# Nanobody substitutions against the PLK4 POLO box domain

The target is the POLO box domain of the serine/threonine-protein kinase PLK4 from *Nematostella vectensis*.

Target: HVCKMAFVDGVGWSSQLTTGEVWIQYTDGSQIIFHAAAAAIKFTDSTGNVTRYGYADRLPSVIKEKLSHLPAVIKTLAT

Starting nanobody, numbered sequentially: EVQLVESGGGVVQPGGSLRLSCAASGFPLFPFFLYWYRQAAGIERELIARIGGYGRTTYVDSVKGRFTISRDNSENTMYLQMNSLRAEDTGLYYCAKEKPSFDEDGNPLIWGQGTLVTVSS

Here is the predicted structure of the unmutated complex.
């Protein structure tokens, strides 16, 4: 379930799930689900292809860019 | 919990039009990816149209130019406008909503019950 939702300027629609994950739907049609406890993300590109990354993994630059917004997303959802 | 209820199916002659509705309850449909699928007898369900939270639409070639997916967030409803209907469009039409999930490969779908469209003379 989604328990909180907010539009985050420069990012897209962001949601906190009742299980604790942060779900971001970027304006380019891609998505990230961030699982803080597992230190991992699930990335879905705009065509539906899924890739998973741990925080220790080498991240492509586009993924790093998308994740750079996460502090702002978390701050906005916490209000 | 999310429930999806399709309506608007019926019998129509070739060349006719129908508008299908998919009403959601429990949570808002926006901003999820939403889908229309159809299933003809003896065939697996096929994706025919998709709409994203920001309005980007995608169609399979067989319905491009004839079908339009849309959403009305104030009514919490998705629509499929079907024009220039053909006999091969006959089938059971389902709406579906993305269910975000970290643990599963791909996000699973939540399905409606289906609404029957019959195109016959």
């Amino acid at each position: 379930h989604v328990c909180k939702m907010a539009f985050v300027d420069g990012v897209g629609w962001s949601s906190q799930l009742t299980t604790g994950e942060v779900w971001i739907q970027y304006t380019d049609g891609s998505q990230i689900i961030f699982h803080a406890a597992a230190a991992a993300i699930k990335f879905t590109d705009s065509t539906g292809n899924v890739t998973r990354y741990g925080y220790a993994d080498r991240l492509p630059s586009v993924i790093k860019e998308k994740l750079s917004h996460l502090p702002a997303v978390i701050k906005t959802l916490a209000t | 919990e999310v429930q999806l209820v399709e309506s608007g199916g019926g019998v129509v002659q070739p060349g006719g039009s129908l508008r299908l509705s998919c009403a959601a309850s429990g949570f808002p449909l926006f901003p999820f990816f939403l889908y229309w699928y159809r299933q003809a007898a003896g065939i697996e369900r096929e994706l025919i149209a998709r709409i994203g939270g920001y309005g980007r639409t995608t169609y399979v070639d067989s319905v491009k130019g004839r079908f339009t997916i849309s959403r009305d967030n104030s009514e919490n409803t998705m629509y499929l406008q079907m024009n220039s209907l053909r006999a091969e469009d006959t089938g059971l039409y389902y709406c579906a909503k993305e269910k975000p999930s970290f643990d599963e490969d791909g996000n699973p779908l939540i399905w409606g019950q289906g609404t029957l469209v019959t195109v016959s003379s």

All structures and binding outcomes here are computed predictions, and none has been measured.

## CDR3 and the CDR1 edge

The first candidate is P28V+F102Y+G106I. The binder's Phe102 nestles among target Glu21, Ile33, His35, Ala40, Ile41 and Lys42, while its Gly106 grazes that lysine and its Pro28 has no consistent partner. Predicted affinity falls, so the starting sequence remains the working design. The model cannot place this nanobody reliably, and no single substitution can be blamed.

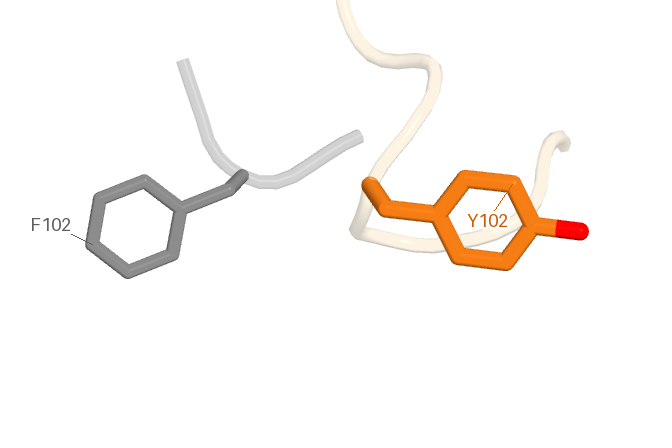
F102Y with the old binder overlaid on the new pose, the old side chain gray and the new orange; target residues, blue in close-ups, are too distant to draw. In every panel, a dashed line is a polar contact in that particular model; the discussion ignores those that don't recur across predictions.

F30Q replaces a CDR1 ring resting against target Trp13. The result is a better predicted binder and becomes the working design. Gln30 still meets that tryptophan, and the binder's Val2 and Pro28 gain contacts with target His1 and Met5, respectively. Perhaps this spot is exposed enough to suit a polar side chain.

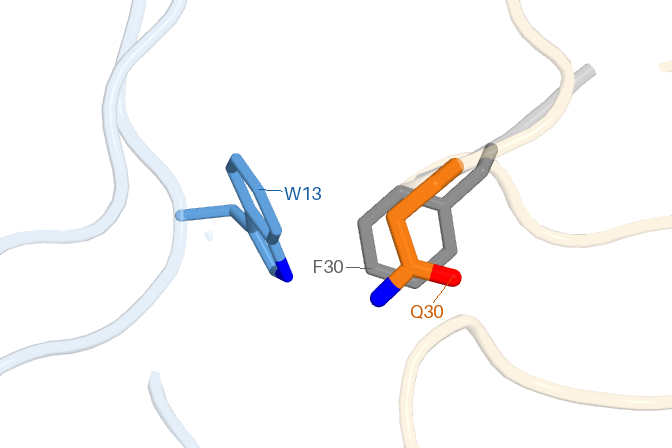
F30Q beside target Trp13.

K99E+E104S changes CDR3, where Lys99 brushes target His1 and the backbone of Glu104 hydrogen-bonds to target Lys42 and Arg52. Predicted binding is about the same, and neither is adopted. Ser104 keeps both bonds, which need no particular side chain. Glu99 adds a bond to the backbone of target His1, without evident net benefit.

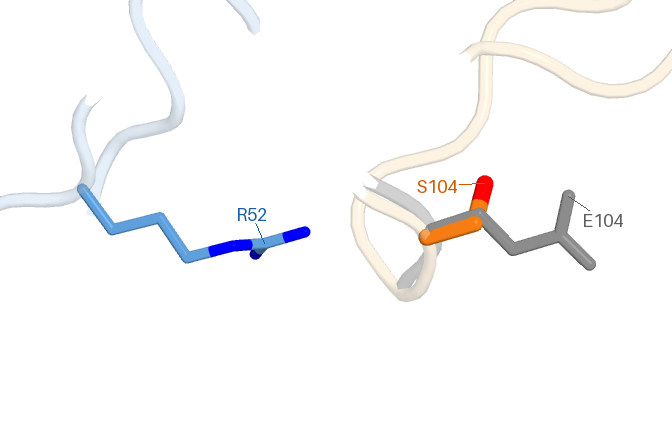
E104S beside target Arg52.

R50T+Y54F+P100F spans two loops. The binder's Tyr54 lies against target Trp13, Gln25, Tyr26 and Thr27, bonding to the backbones of the first two. Its Pro100 touches target Leu17 and Trp23, and its Arg50 just reaches target Ser46. This candidate scores far below the working design, with no dependable placement. Losing the tyrosine hydroxyl or the proline's rigidity could be responsible, but the effects cannot be separated.

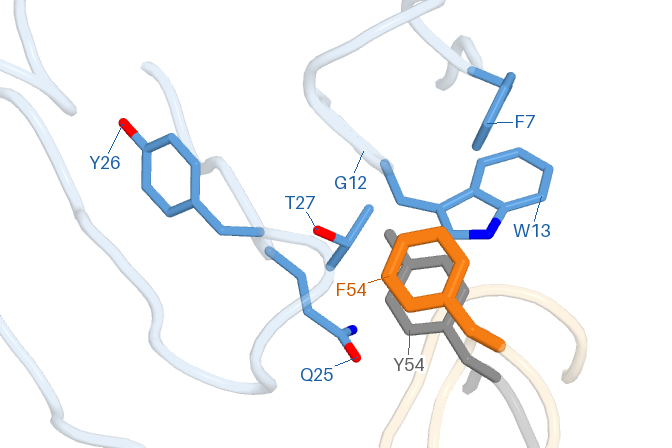
Y54F among target Phe7, Gly12, Trp13, Gln25, Tyr26 and Thr27.

E104S alone revisits the glutamate whose backbone bonds to target Lys42 and Arg52. Predicted affinity holds steady, and Glu104 stays. Serine again preserves both bonds, suggesting that the acidic side chain contributes little despite its basic neighbours.

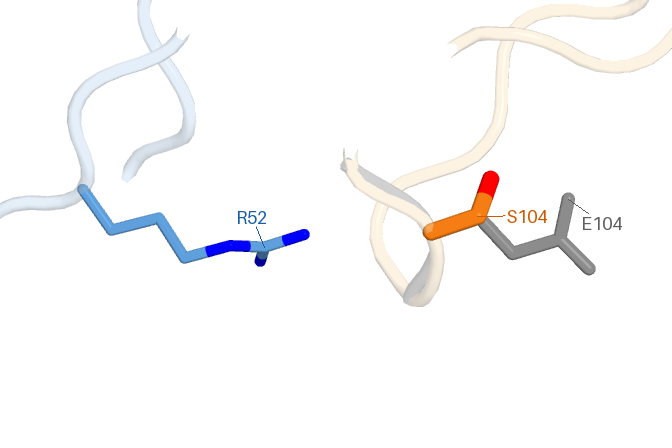
The single substitution E104S, with target Arg52.

## Around the target's Trp13 and Trp23

In F32Y+T58K, the binder's Phe32 starts against target Trp23, while its Thr58 has no lasting contact. The candidate scores about level with the working design and is set aside. Tyr32 keeps the tryptophan contact and Lys58 finds no partner, so either ring seems acceptable at position 32.

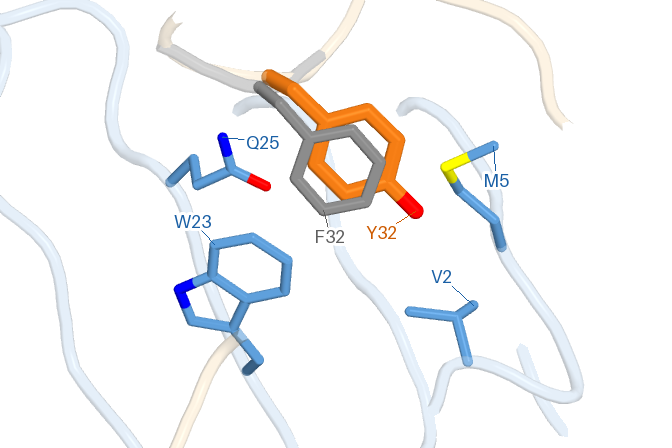
F32Y with target Val2, Met5, Trp23 and Gln25.

G53H adds a side chain where CDR2 only skims target Gln25. Predicted binding is weaker, and glycine stays. His53 touches and hydrogen-bonds to target Trp13, but the binder's Tyr54 loses its packing there and its bond to the backbone of target Gln25. The new contact probably comes at the expense of a more useful neighbour.

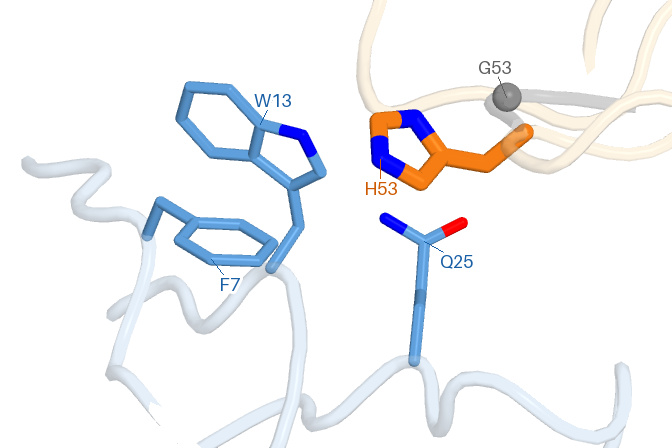
G53H with target Phe7, Trp13 and Gln25.

## CDR1 and CDR3 near the target's His1, Met5 and Lys42

P28T+K99E+G106P alters the binder's Pro28, now against target Met5, along with Lys99 and Gly106, which lightly touch target His1 and Lys42. Predicted affinity rises, and all three enter the working design. Glu99 bonds to the backbone of target His1, and the binder's Asp105 gains a salt bridge to target Lys42. Neither Thr28 nor Pro106 makes steady contact. Since K99E brought no gain alongside E104S, the other two may be helping through loop shape.

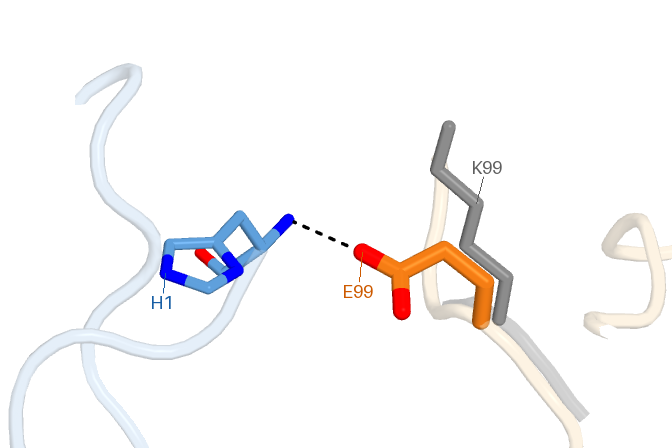
K99E beside target His1.

Next comes P31F+S101Y. The binder's Pro31 sits against target Met5 and Trp13 with a backbone bond to target Gln25, and its Ser101 backbone bonds to target Lys42. By the model, this candidate is more likely to bind, and both substitutions carry forward. Those contacts persist, while the binder's Phe33 gains target Trp23, Gln25 and Gly29. A larger ring at 31 plausibly covers the nonpolar methionine and tryptophan better, though Tyr101 may share the credit.

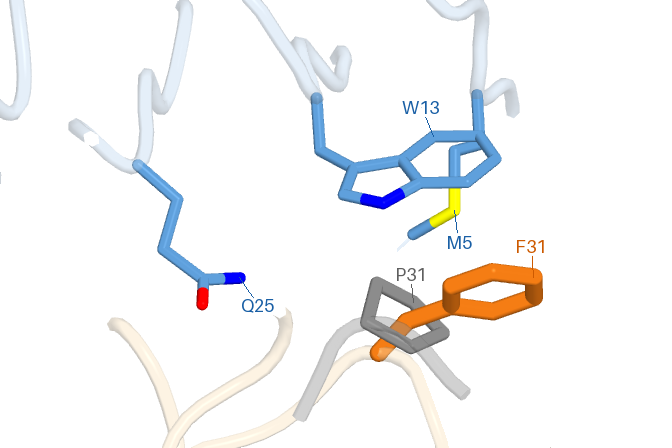
P31F with target Met5, Trp13 and Gln25.

## The aromatic contacts across the loops

F31V+G53F+Y54M replaces three binder residues that hydrogen-bond to target Gln25. Phe31 also covers target Met5 and Trp13, and Tyr54 spans target Gly12, Trp13 and Gln25 through Thr27. Predicted binding is far weaker, so none is kept. Val31 retains its partners, but Phe53 takes over much of the tyrosine's site, leaving Met54 only target Thr27. The lost CDR2 hydrogen bonds are a likely cost.

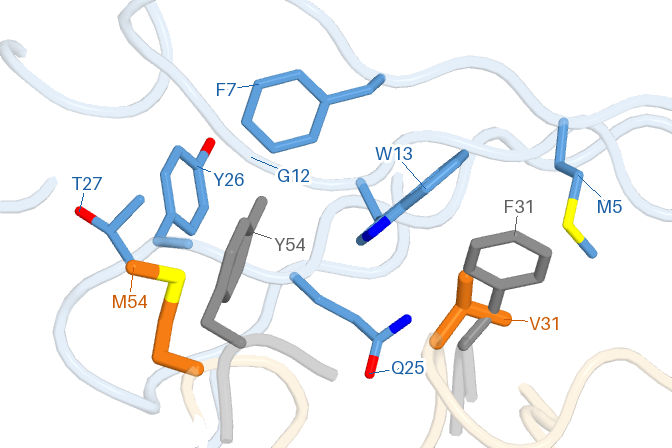
Y54M and F31V with target Met5, Trp13, Gln25, Thr27 and their neighbours.

F33Y+F102N+D105L involves the binder's Phe33, against target Trp23, Gln25, Gly29 and Gln31; Phe102, in the pocket around target Ile33; and Asp105, salt-bridged to target Lys42 and Arg52. It is a much poorer predicted binder and is dropped. No reliable pose emerges, though removing both a pocket-filling ring and a complementary charge could explain the decline.

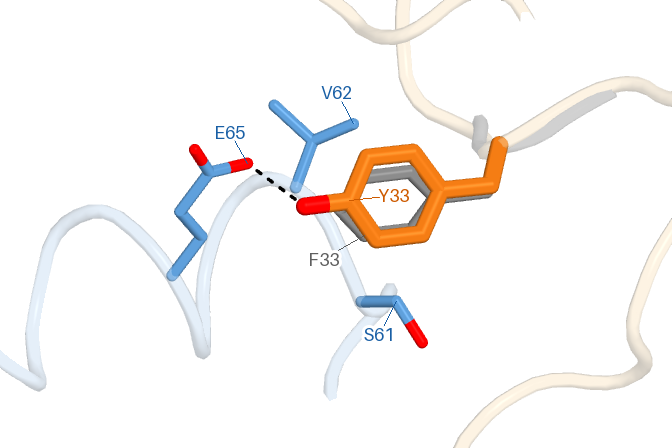
F33Y with the old binder overlaid on the new pose, near target Ser61, Val62 and Glu65.

F31P+F32Y restores proline where Phe31 meets target Met5 and Trp13, and adds a hydroxyl where Phe32 meets target Val2 and Trp23. It scores below the working design. Pro31 touches target Val2, Met5 and Trp23 but not Trp13, while Tyr32 bonds to the backbone of target Val2. As F32Y was tolerated earlier, losing Phe31 is the likelier cause.

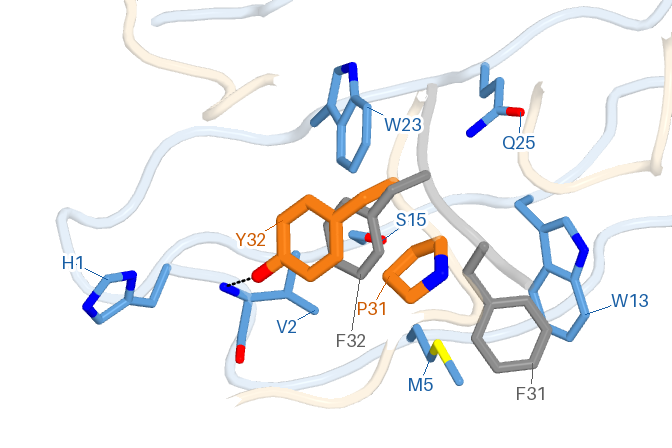
F31P and F32Y with target Val2, Met5, Trp13, Trp23 and their neighbours.

G53N+F102Q changes the glycine whose backbone bonds to target Gln25 and the ring lodged beside target Ile33 and Ile41. Predicted affinity falls sharply, and both are discarded. The placement is too uncertain to read contacts from. Crowding in CDR2 or a polar amide in a partly nonpolar pocket would each fit earlier candidates.

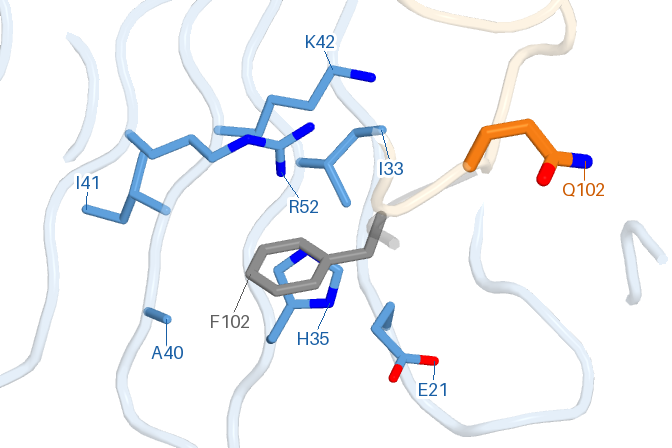
F102Q with target Glu21, Ile33, His35, Ala40, Ile41, Lys42 and Arg52.

L29I+Y101S swaps the binder's Leu29, which lacks a regular partner, and Tyr101, whose backbone bonds to target Lys42. This is probably a poorer predicted binder, and the working design stands. Ile29 remains unengaged and Ser101 keeps the bond, so contacts at these positions do not explain the difference.

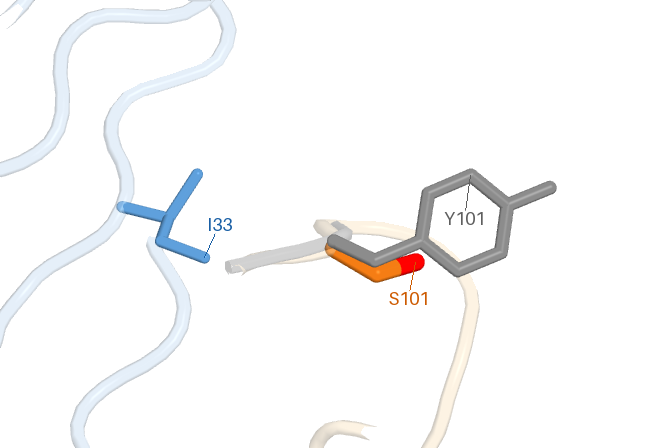
Y101S beside target Ile33.

F31P+R56T removes the binder's ring from target Met5 and Trp13 and its arginine from target Asp28. The model finds it far less likely to bind, and it is not retained. Pro31 keeps the ring's partners and adds target Trp23, which the binder's Phe33 loses. Thr56 has no stable contact. Less coverage by both smaller side chains may be the reason.

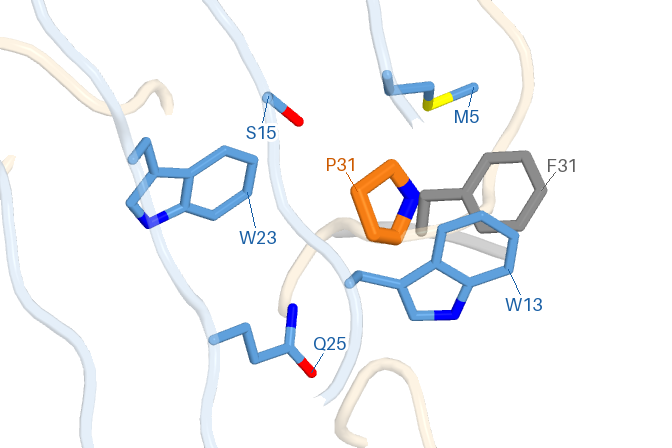
F31P with target Met5, Trp13, Ser15, Trp23 and Gln25.

F33Y+E98N changes two binder residues at target Gln31: Glu98 hydrogen-bonds to it, and Phe33 lies against it and target Trp23, Gln25 and Gly29. Predicted binding is much weaker, so neither is taken up. Without a trustworthy pose the cause is unclear, but the added hydroxyl may not fit, or asparagine may be too short to keep the bond.

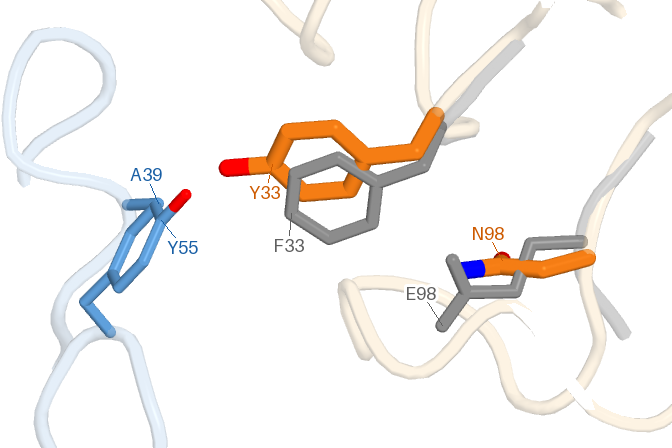
F33Y and E98N with the old binder overlaid on the new pose, near target Ala39 and Tyr55.

## The whole interface

The best design carries P28T+F30Q+P31F+K99E+S101Y+G106P. It is a far better predicted binder than the starting nanobody, with moderate confidence in the modelled interface.

Final sequence: EVQLVESGGGVVQPGGSLRLSCAASGFTLQFFFLYWYRQAAGIERELIARIGGYGRTTYVDSVKGRFTISRDNSENTMYLQMNSLRAEDTGLYYCAKEEPYFDEDPNPLIWGQGTLVTVSS

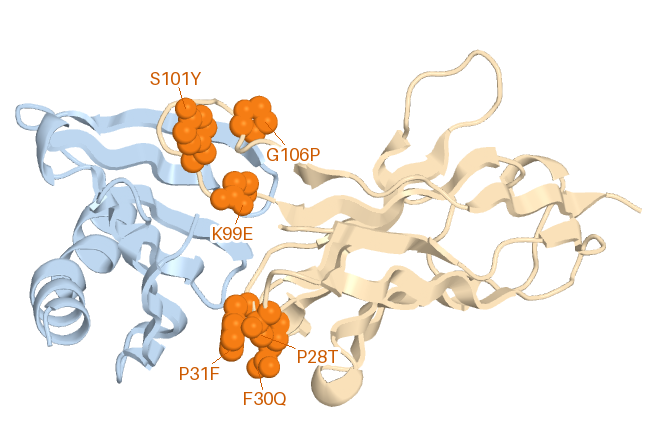
The final complex, with the target pale blue, the binder pale orange and side chains that differ from the start as orange spheres.

In CDR1, the predictions favor aromatics over the target's Met5, Trp13 and Trp23: phenylalanine at binder positions 31 and 33, and phenylalanine or possibly tyrosine at 32. At neighbouring position 30, glutamine does better than phenylalanine. In CDR2, they favor a tiny Gly53 beside Tyr54, which supplies both a ring and hydrogen bonds to the target backbone, with Arg50 and Arg56 retained.

In CDR3, they favor Phe102 in the pocket around target Ile33, an acidic Asp105 facing target Lys42 and Arg52, Pro100 against target Leu17 and Trp23, and polar Glu98 and Asn107 at target Gln31. Binder positions 101 and 104 bond through their backbones. Tyrosine is tentatively preferred at 101, while 104 accepts glutamate or serine.

The predictions argue against adding bulk at binder position 53. Replacing the binder's Phe31, Phe33, Tyr54 or Phe102 also looks risky, even with a similar side chain, although those substitutions were only tried in combinations.